# Side-chain replacements in a nanobody against a bacterial secondary thiamine-phosphate synthase

The starting design is a nanobody (VHH) modelled against a secondary thiamine-phosphate synthase enzyme from bacteria, where it lies across a strand, the loop that follows it and a neighboring helix. All structures and binding outcomes described here come from computation, not from measurement.

Target sequence: MTASTVDLHLFPKAGCDLIDITDQVKQAVKNNHAHQGVVHVFSPHTTTAIRINENDPGLLKDFKDNLARTIPTTADYAHNKIDPRQNARAHLASLLYGASESIPVNDGQLTLGQWQSIFFIDFDGGRSEGRHVIINIMAA

Starting nanobody sequence: EVQLVESGGGLVQAGGSLRLSCVASGIGPQFIMDAWYRQPPGNERDWVATIQQGLKAAADSVKGRFTVSRDNAKNTLYLQMNSLEPEDTATYYCWDPYQLIWGQGTLVTVSS

Computed backbone of the complex, before any changes:
């Protein structure tokens, strides 16, 4: 079993930004020469998520619209009383969607379906320091 | 095999300037080098500056002094380093986020 780690340093746009990182994860598998195992994709931030779905502009718009309906901008959030960024909604979104995904590797390939892309989602984008995505490859 | 090749390093007096370049050599998909990192002697590699989709970001330690830029026609990444300080002494690497590869590095030495 070999392990390797790649750190992506991304600069998402302000607001909610979904970045397709599928090609970078595939390249990490290729560079590791991974044959059989798992890739773990993790974002070490409390206002981001890693999710897998279709890269269709209409669907991504629908996701953002649904987010505004399910975590209202008009509600009074207790966390905003202590956070200078006033971003409780981004924290709640991160809690709902999760910080990581695991994708099996079989015969040297990610086992993604035809319509699956790996997204890094920033719910509070536009930070000058950027964001990190950690790609961990655990394979034999 | 693809390589990223940095150039423009050297010895410079404090307060001076250098411009680093990074080009890709070899066969492959389009290379989009977007970042500079540096490794001071005996230390880990630290982020310096990134350009993504035209937006520029830099580490606090170099803001206002270093500017990253990119010539897409020449597929070349640049780092303009001004007001150099001895603490900027390091090997500078460029990074390609699509190929997930580092360049060979170019040494910058800033004397006091």

Residues are numbered sequentially along each chain, without an antibody numbering scheme. One part of the interface centers on target F11, which is met by the nanobody's framework residue W47 and its CDR2 residues T50, Q52 and A57. W47 also touches target H9, while Q52 touches target L10 and hydrogen-bonds to the backbone of H9 and F11. The other part belongs to CDR3 and lies mostly along the helix. There Y98 rests against target Q24, the Q99 backbone hydrogen-bonds to target N31, and L100 sits among target V6, Q27 and A28.

Each candidate is built from, and compared with, the best design so far, called the parent. Replacements are always in the nanobody.

## The contacts with target F11 and Q24

The first candidate, T50→Y, changes a small CDR2 residue that lies against target F11. It is disfavored by the calculation, which finds no reliable binding arrangement. The space beside F11 may accommodate threonine but be too tight for an aromatic ring.

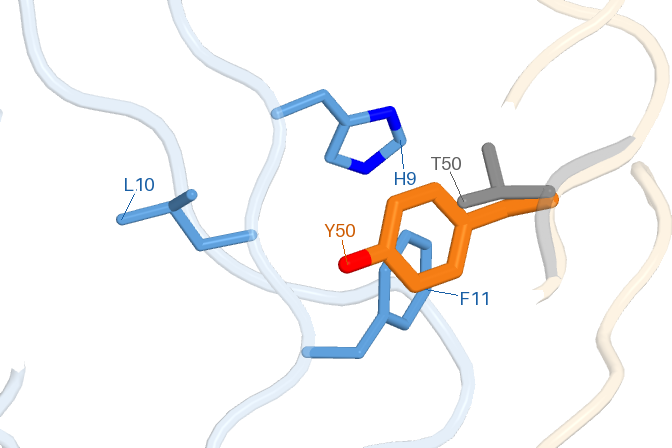
T50→Y is overlaid on the parent's pose, with the old side chain in gray, the new one in orange and target H9, L10 and F11 in blue. Dashes in these pictures mark polar contacts in a single prediction; the discussion ignores those that don't recur across predictions.

Y98→W enlarges the CDR3 ring that touches target Q24. The predicted effect is negative. The nanobody's placement becomes uncertain, so a poor fit of the broader indole against the helix is only a possibility.

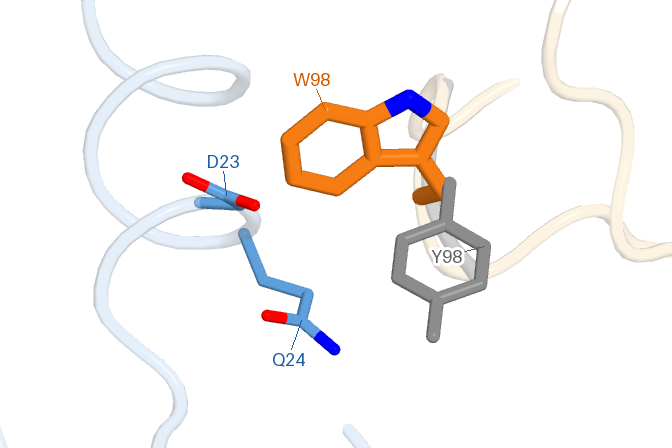
Y98→W is laid onto the parent's pose beside target D23 and Q24.

A57→M puts a long, flexible side chain in place of the alanine that contacts target F11. This candidate underperforms in silico and yields no dependable structure of the complex. Added hydrophobic length alone does not seem to suit the position.

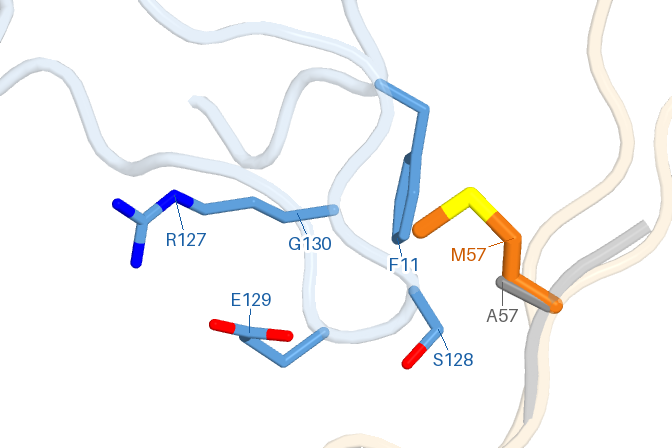
A57→M is superimposed on the parent's pose, with target F11, R127, S128, E129 and G130.

Q52→V replaces the glutamine that touches target L10 and F11 and hydrogen-bonds to the target backbone. The candidate is predicted to bind more weakly. Its contacts cannot be assigned, but a valine side chain cannot form hydrogen bonds, and their loss is the likely cost.

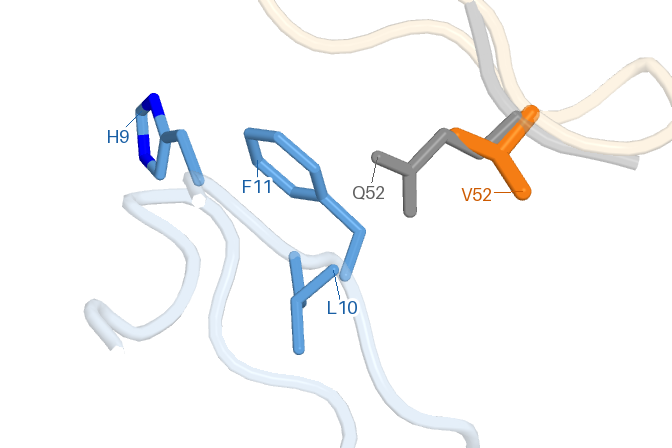
Q52→V is shown on the parent's pose next to target H9, L10 and F11.

Y98→K trades the ring lying on target Q24 for a flexible, positively charged chain. The calculation disfavors it and does not settle on a binding mode. Although target D23 is nearby, the opposite charge apparently offers too little compensation.

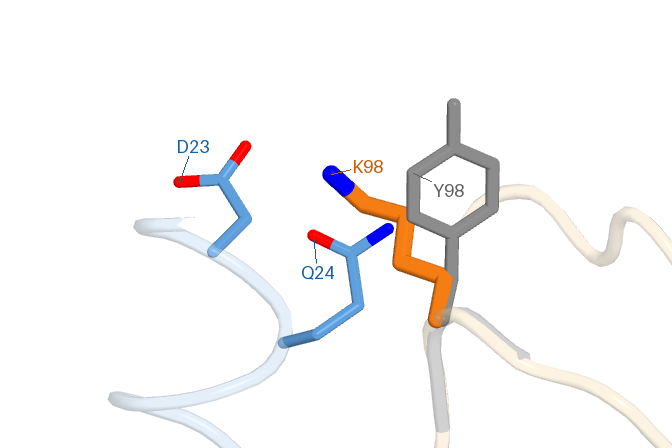
Y98→K is overlaid on the parent's pose near target D23 and Q24.

## Along the CDR2 and CDR3 loops

T50→W + Y98→F + L100→I alters the residues that touch, respectively, target F11, target Q24 and the target patch of V6, Q27 and A28. The combination is predicted to be harmful, and no trustworthy complex emerges. Tryptophan may crowd position 50, as suspected for tyrosine, but its effect cannot be separated from the others.

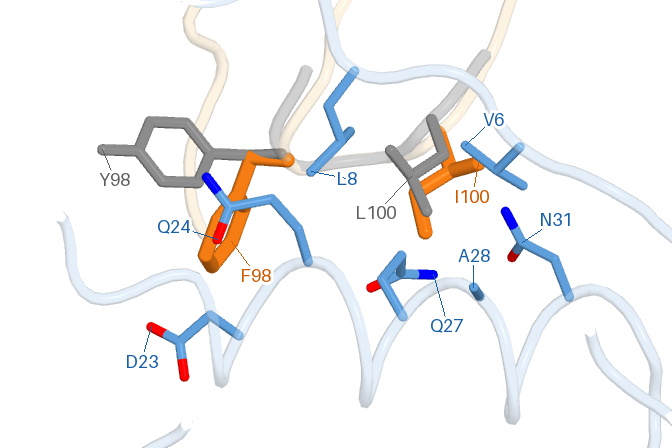
L100→I and Y98→F are laid onto the parent's pose, with target V6, L8, D23, Q24, Q27, A28 and N31.

L55→K introduces a charge at a CDR2 position that has no persistent contact with the target. This candidate underperforms the parent in silico, and its orientation on the target is uncertain. The contacts do not explain the result.

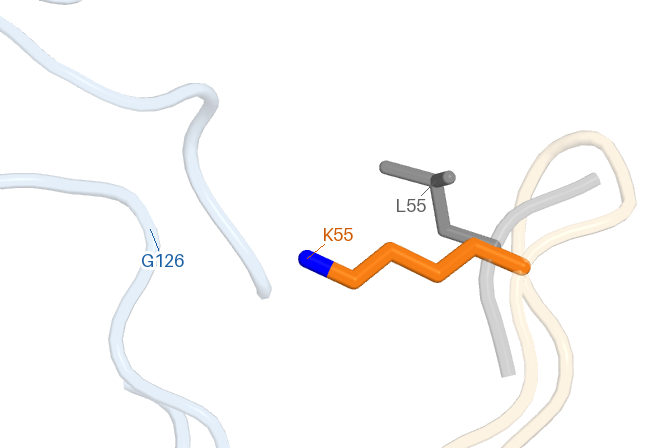
L55→K is shown with target G126.

Y98→L + Q99→N + L100→A shrinks three consecutive CDR3 residues, which together meet target V6, Q24, Q27, A28 and N31. Weaker binding is predicted, with no well-defined geometry. The smaller side chains may cover too little of the helix, though no single replacement can be blamed.

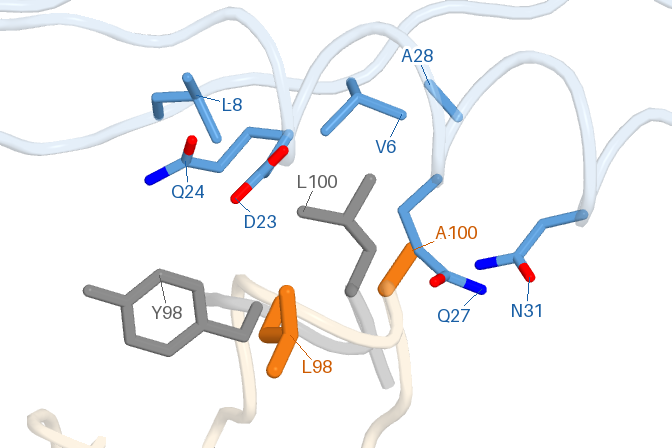
L100→A and Y98→L are placed on the parent's pose, with target V6, L8, D23, Q24, Q27, A28 and N31.

P97→S replaces a CDR3 proline that only grazes target Q24. The predicted effect is positive, and this candidate becomes the parent. Serine makes similarly marginal contact, while Q52 loses its close packing with target F11 and Y98 loses its own with target Q24. No new contact accounts for the gain; removing the proline ring may let the loop adopt a less strained shape.

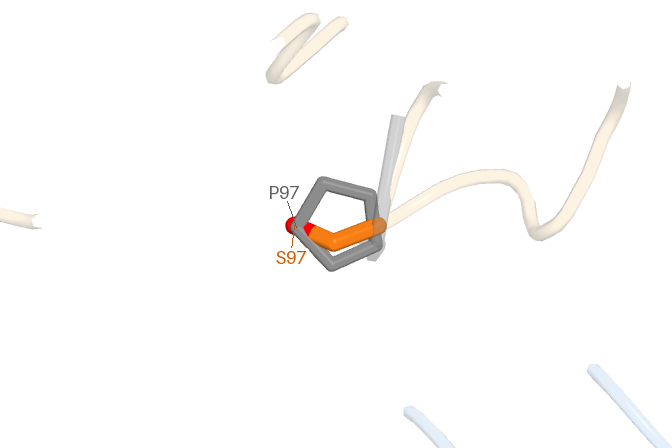
P97→S is shown with no target residue close enough to be drawn.

A57→Y places an aromatic ring where a methyl group touches target F11. It is strongly favored by the calculation and is carried forward with S97. Y57 also lies against F11, while L100 loses its contact with target V6. Since methionine was disfavored here, albeit in an earlier parent, the benefit plausibly comes from a flat, rigid ring meeting the phenylalanine rather than from size alone.

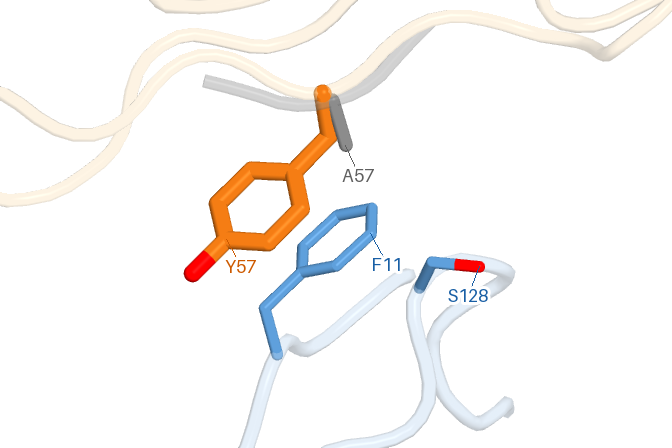
A57→Y is shown with target F11 and S128.

## CDR1 and the helix contact at position 100

M33→Q + A58→Y + L100→V combines changes in all three CDRs. Neither M33 nor A58 has a lasting target contact, whereas L100 in this parent touches target Q24, Q27 and A28 and hydrogen-bonds through its backbone to N31. The candidate is predicted to bind much more weakly. Q33 gains a hydrogen bond to the backbone of target H9, and Y58 makes no consistent contact. V100 retains target Q24, Q27 and N31 and reaches V6, but loses A28. The new hydrogen bond is evidently not enough to offset whatever the combination costs.

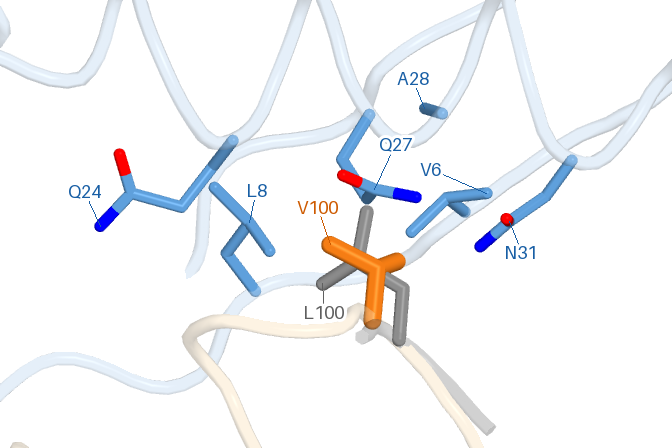
L100→V is shown among target V6, L8, Q24, Q27, A28 and N31.

M33→Q alone changes only the CDR1 methionine, which has no regular partner on the target. It is predicted to be harmless but brings no gain, so the parent stays. Here Q33 does not hold the hydrogen bond to target H9, and L100 exchanges its contact with target Q24 for one with V6. The preceding loss therefore probably involves the other replacements.

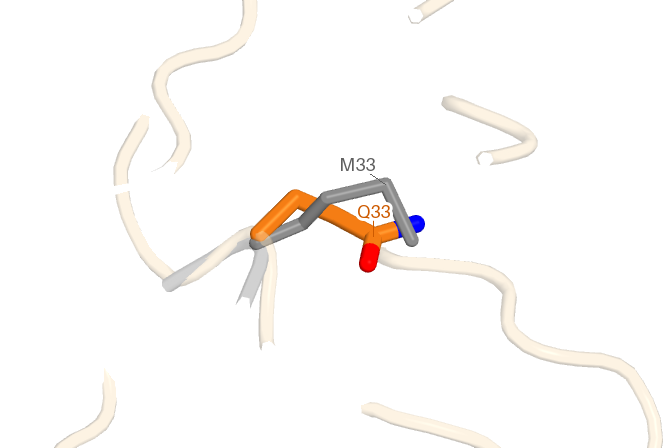
M33→Q is shown with no target residue within drawing distance.

M33→Q + Q99→S + L100→V joins the same CDR1 change to a shortening of Q99, whose backbone bonds to target N31, and of L100, which lies on the helix. The predicted effect is strongly negative, and the nanobody can no longer be placed reliably. Because M33→Q is neutral by itself, suspicion falls on the CDR3 replacements or on the combination.

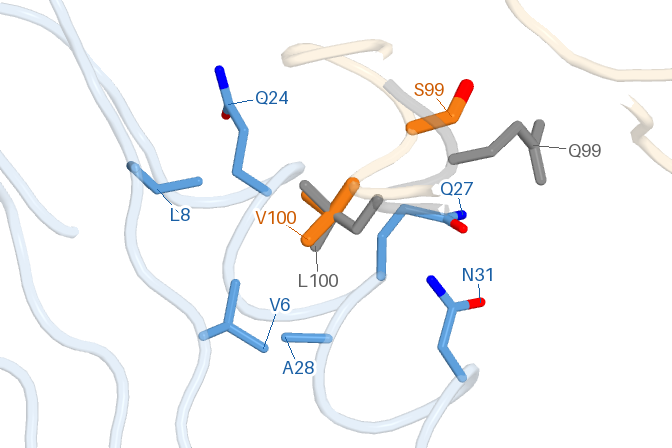
L100→V and Q99→S are shown with target V6, L8, Q24, Q27, A28 and N31.

L100→V alone shortens the leucine that touches target Q24, Q27 and A28. This replacement is predicted to be harmful. Valine keeps Q24, Q27 and the backbone hydrogen bond to target N31, but no longer reaches A28, suggesting that leucine's extra length helps fill this patch. The loss is smaller than in either combination containing valine, so the accompanying replacements probably contribute there.

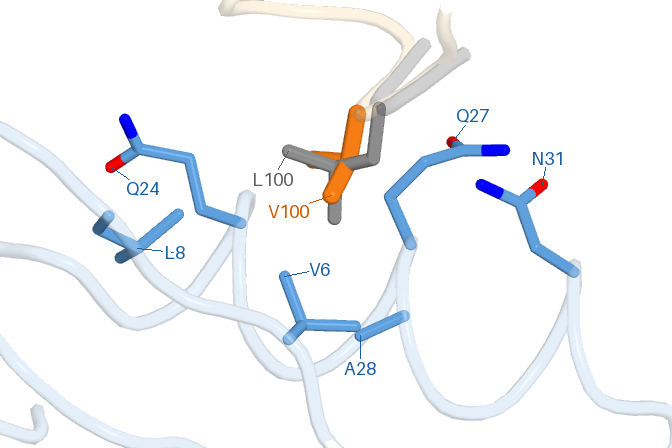
The single replacement L100→V is shown with target V6, L8, Q24, Q27, A28 and N31.

## CDR3 positions 97 to 100 and the F11 site

S97→Y + Y98→N + Q99→M rewrites a stretch in which S97 brushes target Q24, Y98 brushes target Q27, and the Q99 backbone bonds to target N31. The candidate outperforms the parent in silico, and all three replacements are kept. Y97 now lies against target L10 and Q24, N98 only skims Q24 and Q27, and M99 preserves the backbone bond. A ring bridging strand and helix is a plausible source of the gain, although no candidate isolates it.

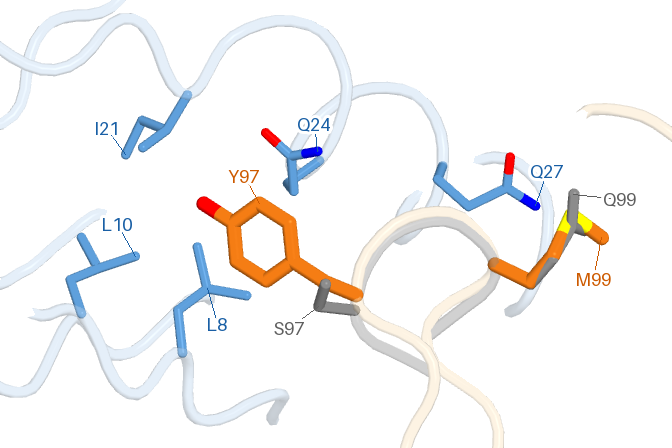
S97→Y and Q99→M are shown with target L8, L10, I21, Q24 and Q27.

Y57→R + Y97→F + L100→H changes the ring on target F11, the ring on target L10 and Q24, and the leucine now touching target V6, Q24, Q27 and A28. The calculation strongly disfavors this set and gives no credible arrangement of the complex. Arginine and histidine bring polar groups to packing positions and may be responsible, but removal of the Y97 hydroxyl could also matter.

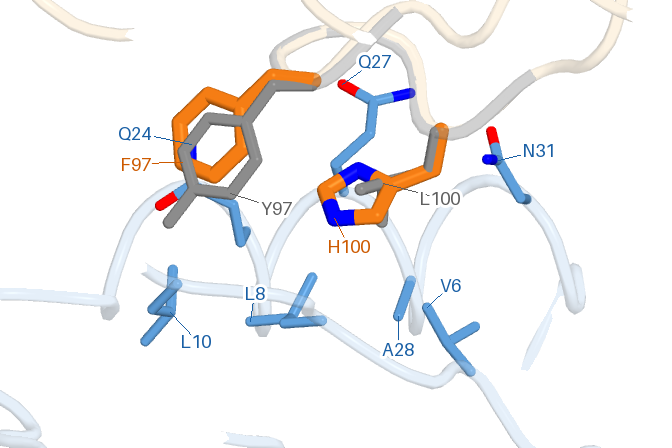
L100→H and Y97→F are overlaid on the parent's pose, with target V6, L8, L10, Q24, Q27, A28 and N31.

M99→S puts a small polar side chain on the residue whose backbone bonds to target N31. Predicted binding is essentially unchanged, and the parent is retained. S99 keeps that bond, and N98 gains a hydrogen bond to target Q24 without net benefit. In this parent, position 99 seems to contribute mainly through its backbone.

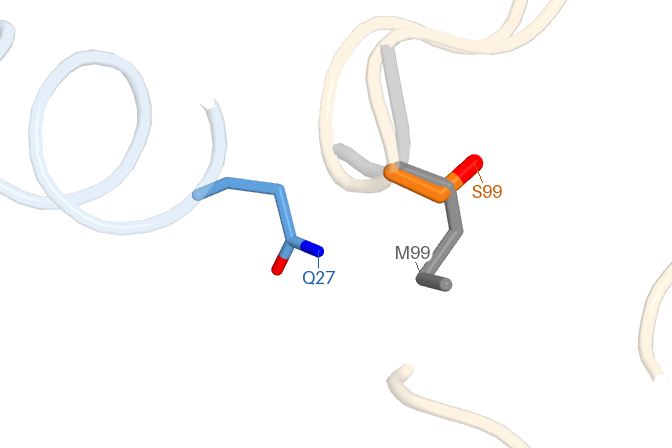
M99→S is shown beside target Q27.

## The interface as a whole

The best design carries A57→Y + P97→Y + Y98→N + Q99→M, with position 97 having passed through serine. It is predicted to bind much more tightly than the starting design, and its modelled interface is of moderate confidence.

Final nanobody sequence: EVQLVESGGGLVQAGGSLRLSCVASGIGPQFIMDAWYRQPPGNERDWVATIQQGLKYAADSVKGRFTVSRDNAKNTLYLQMNSLEPEDTATYYCWDYNMLIWGQGTLVTVSS

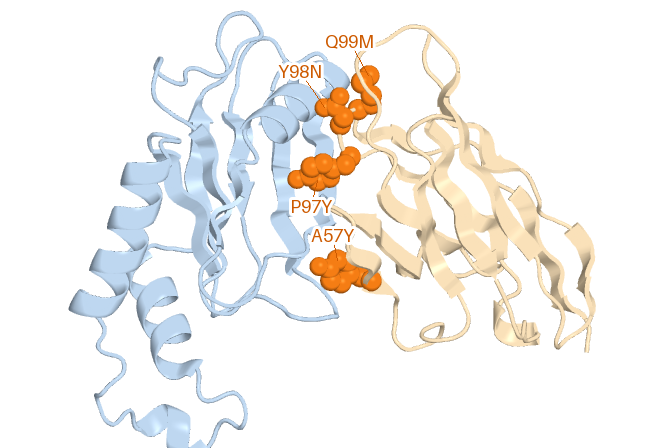
The whole final complex is shown with the target in pale blue, the nanobody in pale orange and the side chains that differ from the start as orange spheres.

Around target F11, the predictions favor an aromatic ring at nanobody position 57, where tyrosine gives the clearest single gain. They also favor a compact threonine at 50 and a glutamine at 52 that can hydrogen-bond to the target backbone. Nanobody W47 completes this site but is never varied.

Along the helix, the predictions favor leucine at nanobody position 100, long enough to reach target A28, and a CDR3 backbone positioned to bond with target N31. Tyrosine at 97, spanning target L10 and Q24, is favored in company with asparagine at 98 and either methionine or serine at 99.

The calculations argue against large rings at 50, valine at 52 or 100, methionine at 57, lysine at 55 or 98, and tryptophan at 98. An extra hydrogen bond does not by itself signal improvement. What this target appears to reward is well-fitted aromatic and aliphatic packing, with the hydrogen bonds to its backbone and to N31 left intact.